A phenylalanine juts from a helix of the target, a Roadblock/LAMTOR2 domain-containing protein from Panagrolaimidae, into a site that spans this helix and a neighboring strand. The binder is a 68-residue minibinder.

Target sequence: MLKTRAVEQYLEQAITSGILGVFLFNNDGLPVARTGQMASSATVYGALMTNIWESFEQQGIREDLQSVVLQNTEGTVMVIKIHQMLLAVVADNSVTQGVLRAKVMALANHLMEPLGML

Starting design: DLSGFNIKITVDVDEDDGGRMTITFDVQKKGTDKAVRLNVTDKRPLTDRLLKGAALPTIESLAAYLNR

That phenylalanine is Phe56. At the start, the binder's third strand pairs with the target's strand through backbone hydrogen bonds, while its helix lies along the target's helix. All structures and effects on binding here are computed predictions, not measurements. Each design is made from, and compared with, the best one so far, called the baseline.

## Design 1: V36Q

Binder Val36, on the third strand, rests against target Leu70. What does V36Q do?

Result: The design underperforms the baseline in silico by a wide margin. No reliable bound arrangement is predicted, so the new contacts are unknown. A polar amide is probably a poor partner for the hydrophobic leucine.

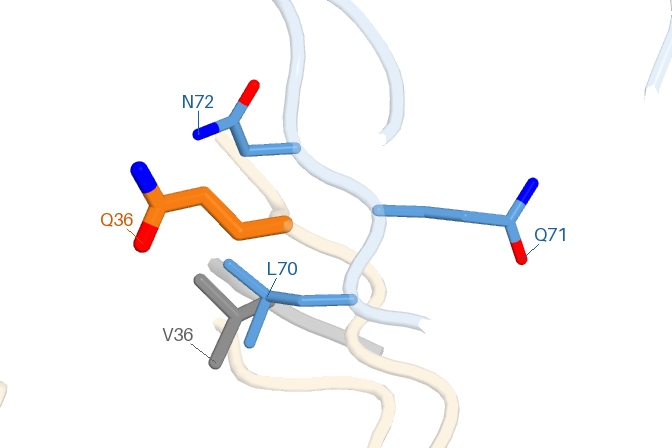
V36Q laid onto the baseline's pose near target Leu70, Gln71 and Asn72, with the old side chain gray, the new one orange and target residues blue. These views use one predicted model apiece and draw its polar contacts as dashes; a bond that most other predictions lack is treated as absent in the text.

## Design 2: L50S and R68Q

What happens with L50S in the binder's helix and R68Q at its C-terminus?

Result: The pair outperforms the baseline in silico, and both changes are carried forward. Leu50 lay against target Phe56, Gln59 and Ile61. Ser50 keeps the Gln59 contact and hydrogen-bonds to that residue's backbone, while binder Leu46 now reaches Phe56. Gln68 largely gives up the arginine's contact with target Val44. The smaller serine may make room for Leu46, though neither change can be credited alone.

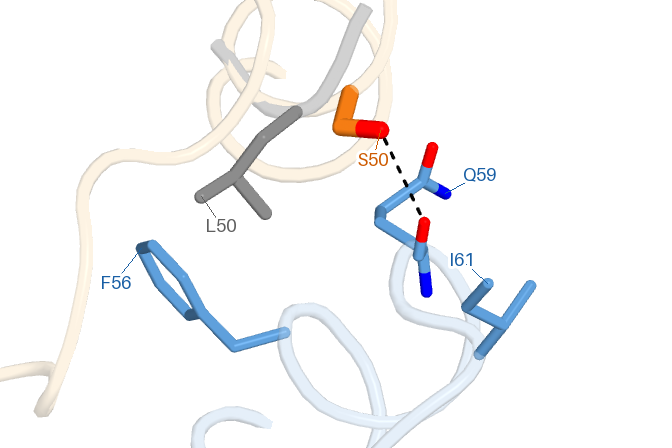
L50S beside target Phe56, Gln59 and Ile61.

## Design 3: L62S and Q68S

How does the binder fare with two more serines, L62S in the helix and Q68S at the terminus?

Result: It underperforms heavily in silico, and the complex can no longer be modelled with confidence. Leu62 only grazed target Leu48, Ile52 and Leu70, as Gln68 did target Val44. The leucine may support the hydrophobic core behind the interface, but its role is not isolated here.

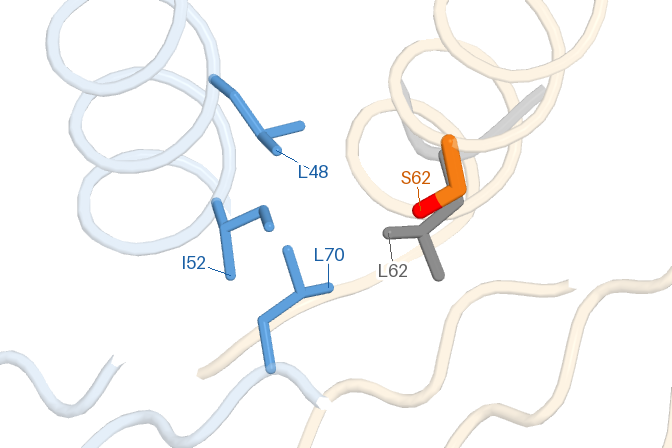
L62S laid onto the baseline's pose near target Leu48, Ile52 and Leu70.

## Design 4: A54R and Q68E

Ala54 in the binder's helix sits against target Phe56. What follows from A54R, together with the terminal change Q68E?

Result: In silico, this design underperforms. Arg54 still meets Phe56 and hydrogen-bonds to its backbone, but binder Ser50 loses its packing with target Gln59. Glu68, like the glutamine, hardly reaches target Val44. Crowding by the long arginine is plausible, although the glutamate could contribute.

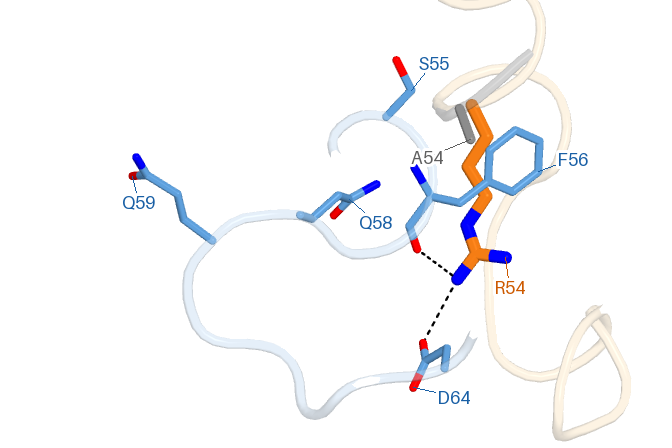
A54R among target residues including Ser55, Phe56 and Gln59.

## Design 5: S50F

What does an aromatic ring in the binder's helix do, through S50F?

Result: The change underperforms the baseline in silico. Phe50 contacts target Phe56 and Gln59 but lacks the serine's hydrogen bond to the Gln59 backbone, and binder Tyr65 parts from target Leu70. As in design 2, a small polar residue seems to suit this spot better than a bulky hydrophobic one.

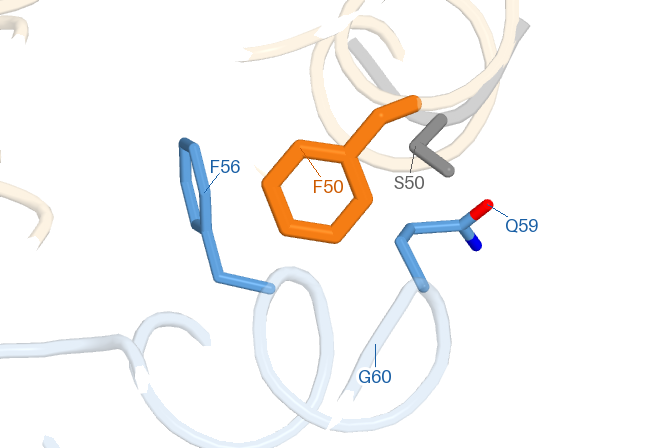
S50F beside target Phe56, Gln59 and Gly60.

## Design 6: F25V and R37Q

How do F25V on the binder's second strand and R37Q on its third fare together?

Result: They underperform severely in silico. Phe25 touched target Phe56, whereas Val25 has no consistent partner on the target. Gln37 preserves the backbone hydrogen bond to target Gln71 but loses the arginine's packing against it. The missing aromatic contact is a likely cause, though either loss could matter.

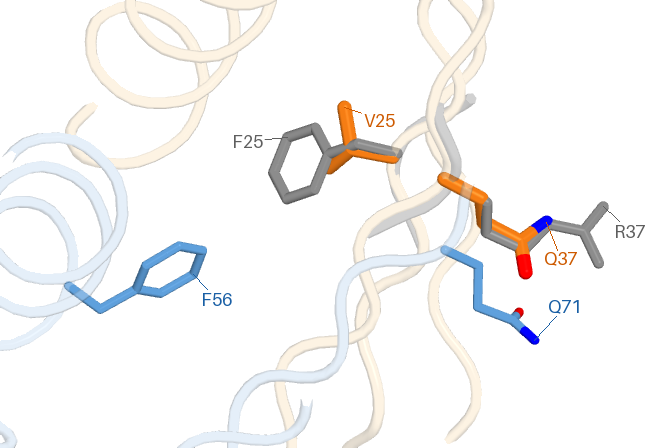
F25V and R37Q with target Phe56 and Gln71.

## Design 7: R49E

What is the effect of reversing a charge in the binder's helix with R49E?

Result: This design outperforms the baseline in silico and replaces it. Both arginine and glutamate merely brush target Gln59, and binder Val40 loses contact with target Leu65, so the contacts do not explain the gain. Glutamate near the start of a helix can stabilize it, which is one possible reason.

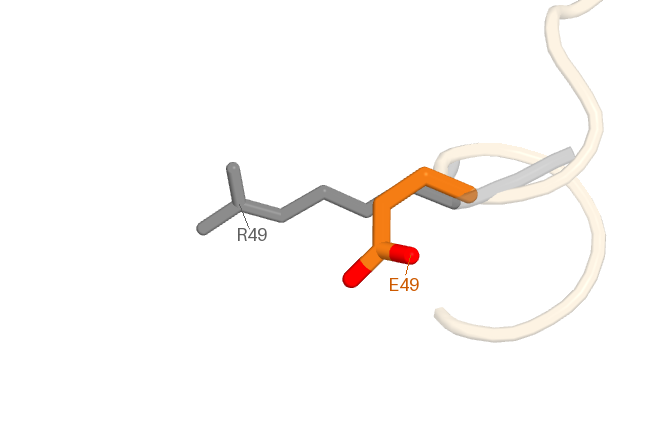
R49E, with no target residue close enough to be drawn.

## Design 8: A54N and L62M

What if the binder's helix takes both A54N and L62M?

Result: The combination underperforms by a large margin in silico. Asn54 keeps the alanine's contact with target Phe56 and adds hydrogen bonds to its backbone and to target Ser55. Met62 skims only target Leu48, where leucine skimmed three residues. Meanwhile, binder Pro57 and Thr58 lose target Ser55 and Ile52, respectively. The new bonds apparently cannot compensate for a less snug helix.

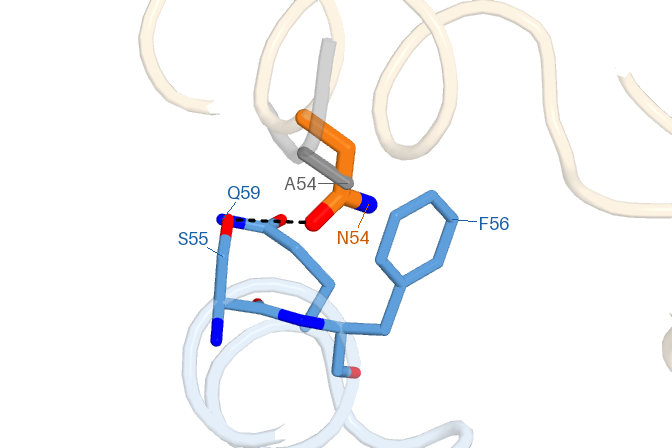
A54N beside target Ser55, Phe56 and Gln59.

## Design 9: S61D

Ser61 in the binder's helix lies just within reach of target Leu48, Asn51 and Ile52. How does S61D compare?

Result: It greatly underperforms in silico. Asp61 presses against Asn51, but binder Pro57 separates from target Ser55, and binder Asp42 from target Leu65. A carboxylate so near two hydrophobic side chains may lose water without gaining a charged partner.

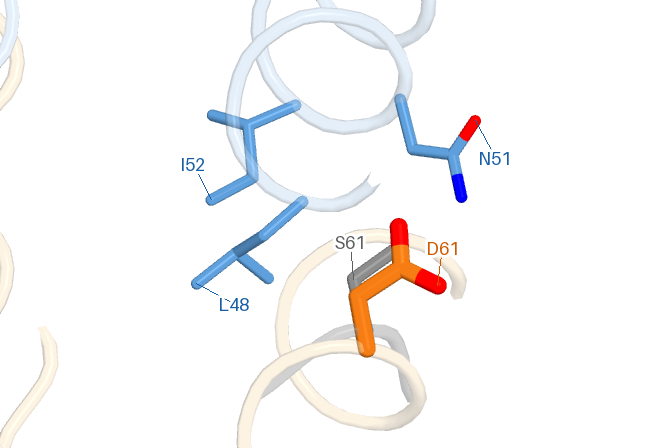
S61D beside target Leu48, Asn51 and Ile52.

## Design 10: A54I

What comes of A54I, which sets a larger hydrophobic side chain against target Phe56?

Result: Isoleucine underperforms alanine in silico. It retains Phe56 and adds target Gln59, yet binder Thr58 loses target Ile52 and Phe56, and binder Pro57 loses target Ser55. The added bulk probably props the two helices apart.

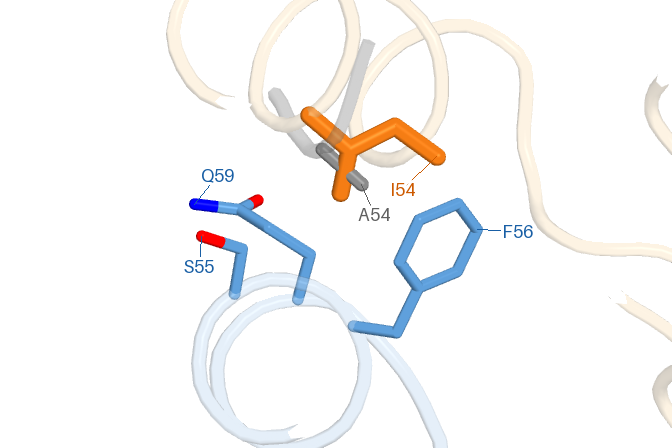
A54I with target Ser55, Phe56 and Gln59.

## Design 11: S50Y and A54T

How does the binder respond to S50Y and A54T, one helical turn apart?

Result: The design underperforms sharply in silico. Each new residue touches both target Phe56 and Gln59, where Ser50 met only Gln59 and Ala54 only Phe56. However, binder Leu46 leaves Phe56, and binder Pro57 and Thr58 each lose a contact. The larger side chains appear to gain at their neighbors' expense.

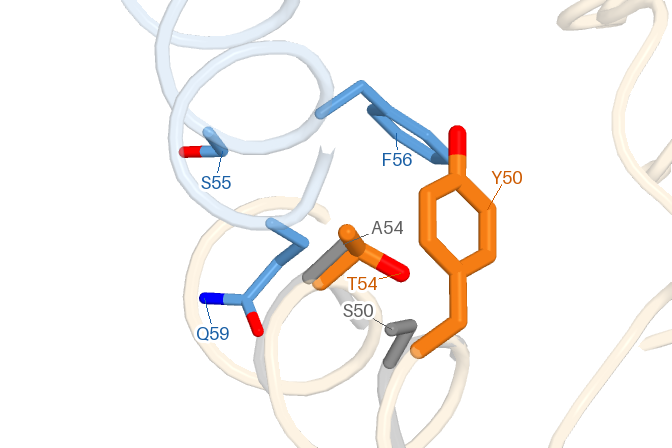
S50Y and A54T beside target Ser55, Phe56 and Gln59.

## Design 12: A54D

What does a negative charge do at binder position 54, through A54D?

Result: Aspartate underperforms the baseline in silico, and by a long way. The alanine's contact with target Phe56 disappears, as does that of binder Leu46, although the Asp54 backbone hydrogen-bonds to target Gln59. Aspartate likely adds an unwelcome charge beside the aromatic ring to the problem of size.

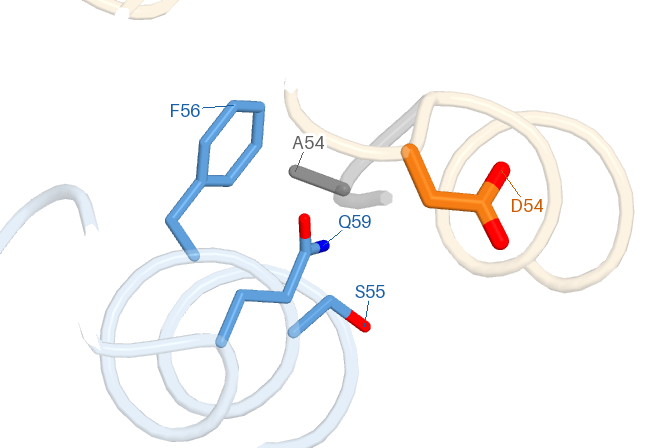
A54D near target Ser55, Phe56 and Gln59.

## Design 13: V36F

Back on the binder's third strand, how does the larger but still hydrophobic V36F fare?

Result: The design underperforms in silico. Phe36 keeps the valine's contact with target Leu70 and extends to target Asn72, but binder Tyr65 loses both its Leu70 contact and its hydrogen bond to Asn72. The two rings seem to compete for one patch.

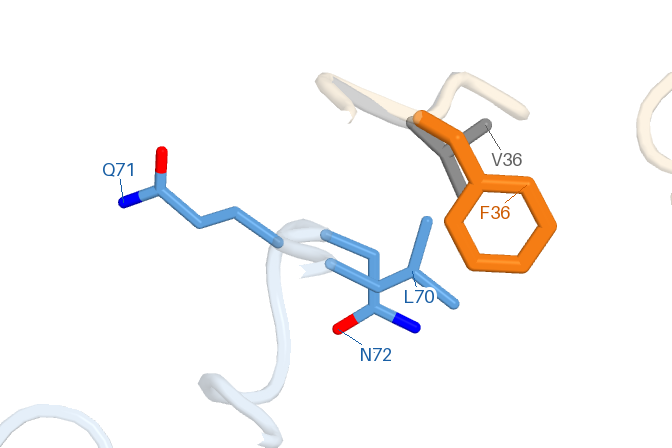
V36F beside target Leu70, Gln71 and Asn72.

## Design 14: F25L and L38V

What happens when F25L and L38V shrink two hydrophobic residues on the binder's strands?

Result: The design roughly matches the baseline in silico and is not kept. Leu25 still reaches target Phe56, which valine did not in design 6. Val38 holds on to target Ile52 and Leu70 while losing target Val68. Trimming appears tolerable as long as the main hydrophobic contacts survive.

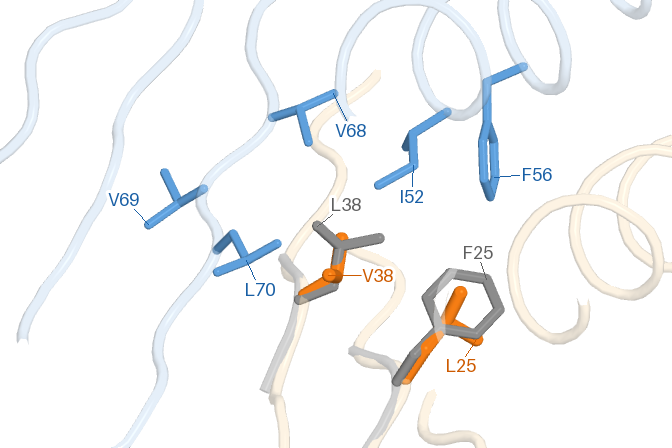
F25L and L38V with target Ile52, Phe56, Val68, Val69 and Leu70.

## Design 15: D42T

D42T removes a charge at the end of the binder's third strand. What is the outcome?

Result: Threonine outperforms aspartate in silico and joins the baseline. Both touch target Leu65, and neighboring binder Thr41 now regains its packing with target Gln66. Asp42 lay near the like-charged target Asp64 in the starting design and some variants, so relief of repulsion is plausible, though that close approach is not evident in the outgoing baseline. Threonine also tends to favor strands.

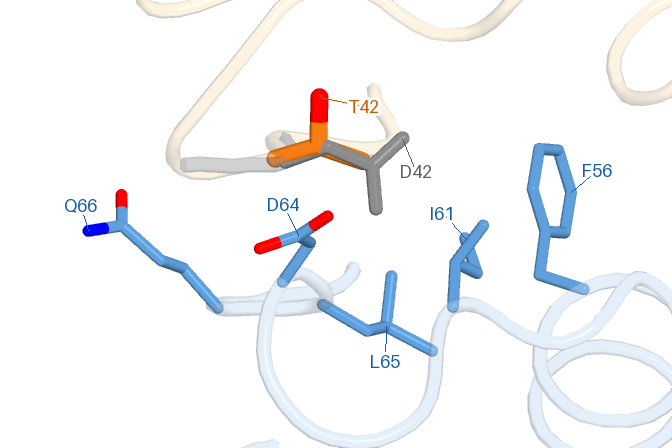
D42T with target Phe56, Ile61, Asp64, Leu65 and Gln66.

## Design 16: L62V

What does L62V, a shorter hydrophobic side chain in the binder's helix, do?

Result: It performs about level in silico, so the baseline stands. Val62 still lightly touches target Leu48 and Ile52, but both it and binder Tyr65 lose target Leu70. With so little direct contact, this position apparently does not need leucine's full length.

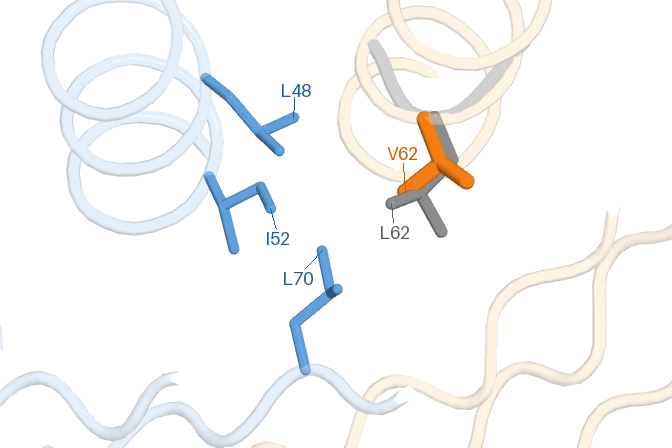
L62V near target Leu48, Ile52 and Leu70.

## Design 17: R37H

How does R37H affect the binder's paired strand?

Result: Performance in silico is essentially unchanged, and Arg37 stays. Histidine makes the same backbone hydrogen bond with target Gln71. Because that bond uses main-chain atoms, the side chain probably has some freedom.

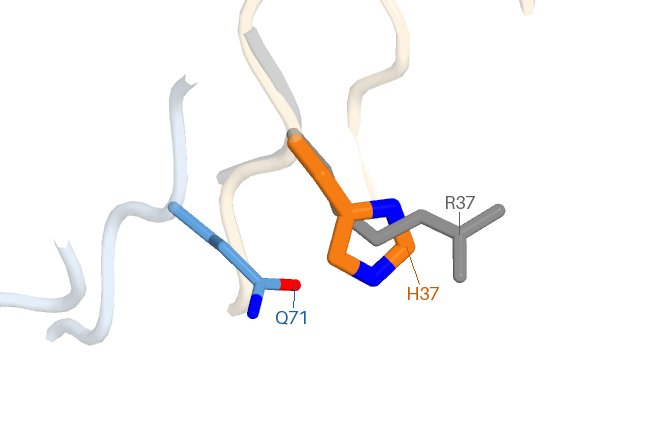
R37H beside target Gln71.

## Design 18: F5Y

What follows when F5Y adds a hydroxyl on the binder's first strand?

Result: The design is on a par with the baseline in silico and is not carried forward. Neither ring makes lasting contact with the target, which likely explains the indifference.

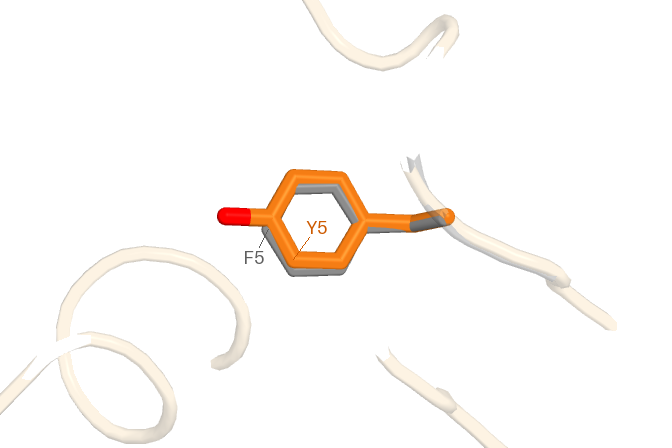
F5Y, with no target residue near enough to be shown.

## Design 19: T58N

Thr58 in the binder's helix nestles against target Ile52 and Phe56. What does T58N bring?

Result: Asparagine underperforms threonine in silico. It keeps both contacts, but binder Pro57 loses target Ser55, and binder Thr41 loses its packing with target Gln66. Threonine's methyl group may fit this hydrophobic surface better than an amide does.

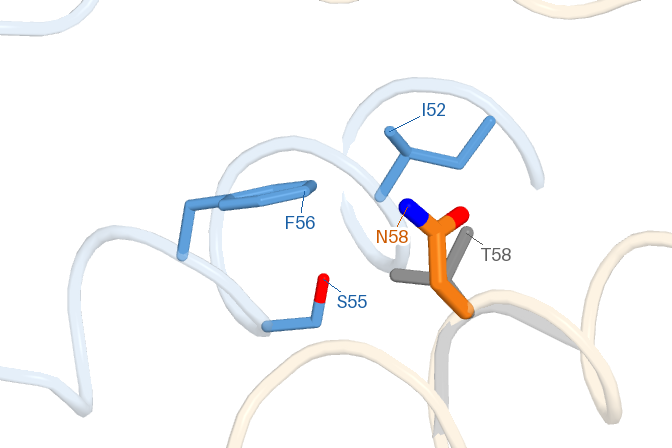
T58N beside target Ile52, Ser55 and Phe56.

## The final design

Design 15 is the best overall. It carries R49E, L50S, R68Q and D42T, and it far outperforms the starting design in silico.

Final sequence: DLSGFNIKITVDVDEDDGGRMTITFDVQKKGTDKAVRLNVTTKRPLTDESLKGAALPTIESLAAYLNQ

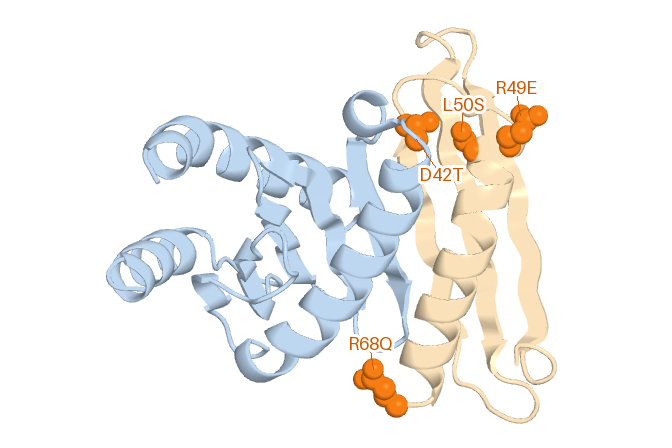
The whole final complex, with the target pale blue, the binder pale orange and side chains that differ from the start as orange spheres.

## What this target wants

The predictions favor a binder that pairs with the target's strand and covers the hydrophobic surface beside it. Binder residues 37, 39, 41 and 43 supply backbone hydrogen bonds along the target from Gln71 to Asp64. At the Asp64 end, binder Arg44 forms a salt bridge, and neutral threonine is preferred to aspartate at position 42.

Around target Phe56, the modelled interface rests on binder Phe25, Val40, Leu46, Ala54 and Thr58. The favored choices are a hydrophobic residue long enough to reach the ring at 25, alanine at 54 and threonine at 58, with a small serine at 50 and glutamate at the peripheral position 49. Toward target Leu70, the predictions favor compact valine at binder position 36, an aliphatic residue at 38, leucine or valine at 62, and room for binder Tyr65 to reach target Val44, Leu48 and Asn72.

The predictions argue against bulk at binder positions 36, 50 and 54, amides at 36 and 58, and aspartate at 54 or 61. A side chain that gains contacts of its own often costs its neighbors theirs, so a change is best judged by how the whole predicted interface responds.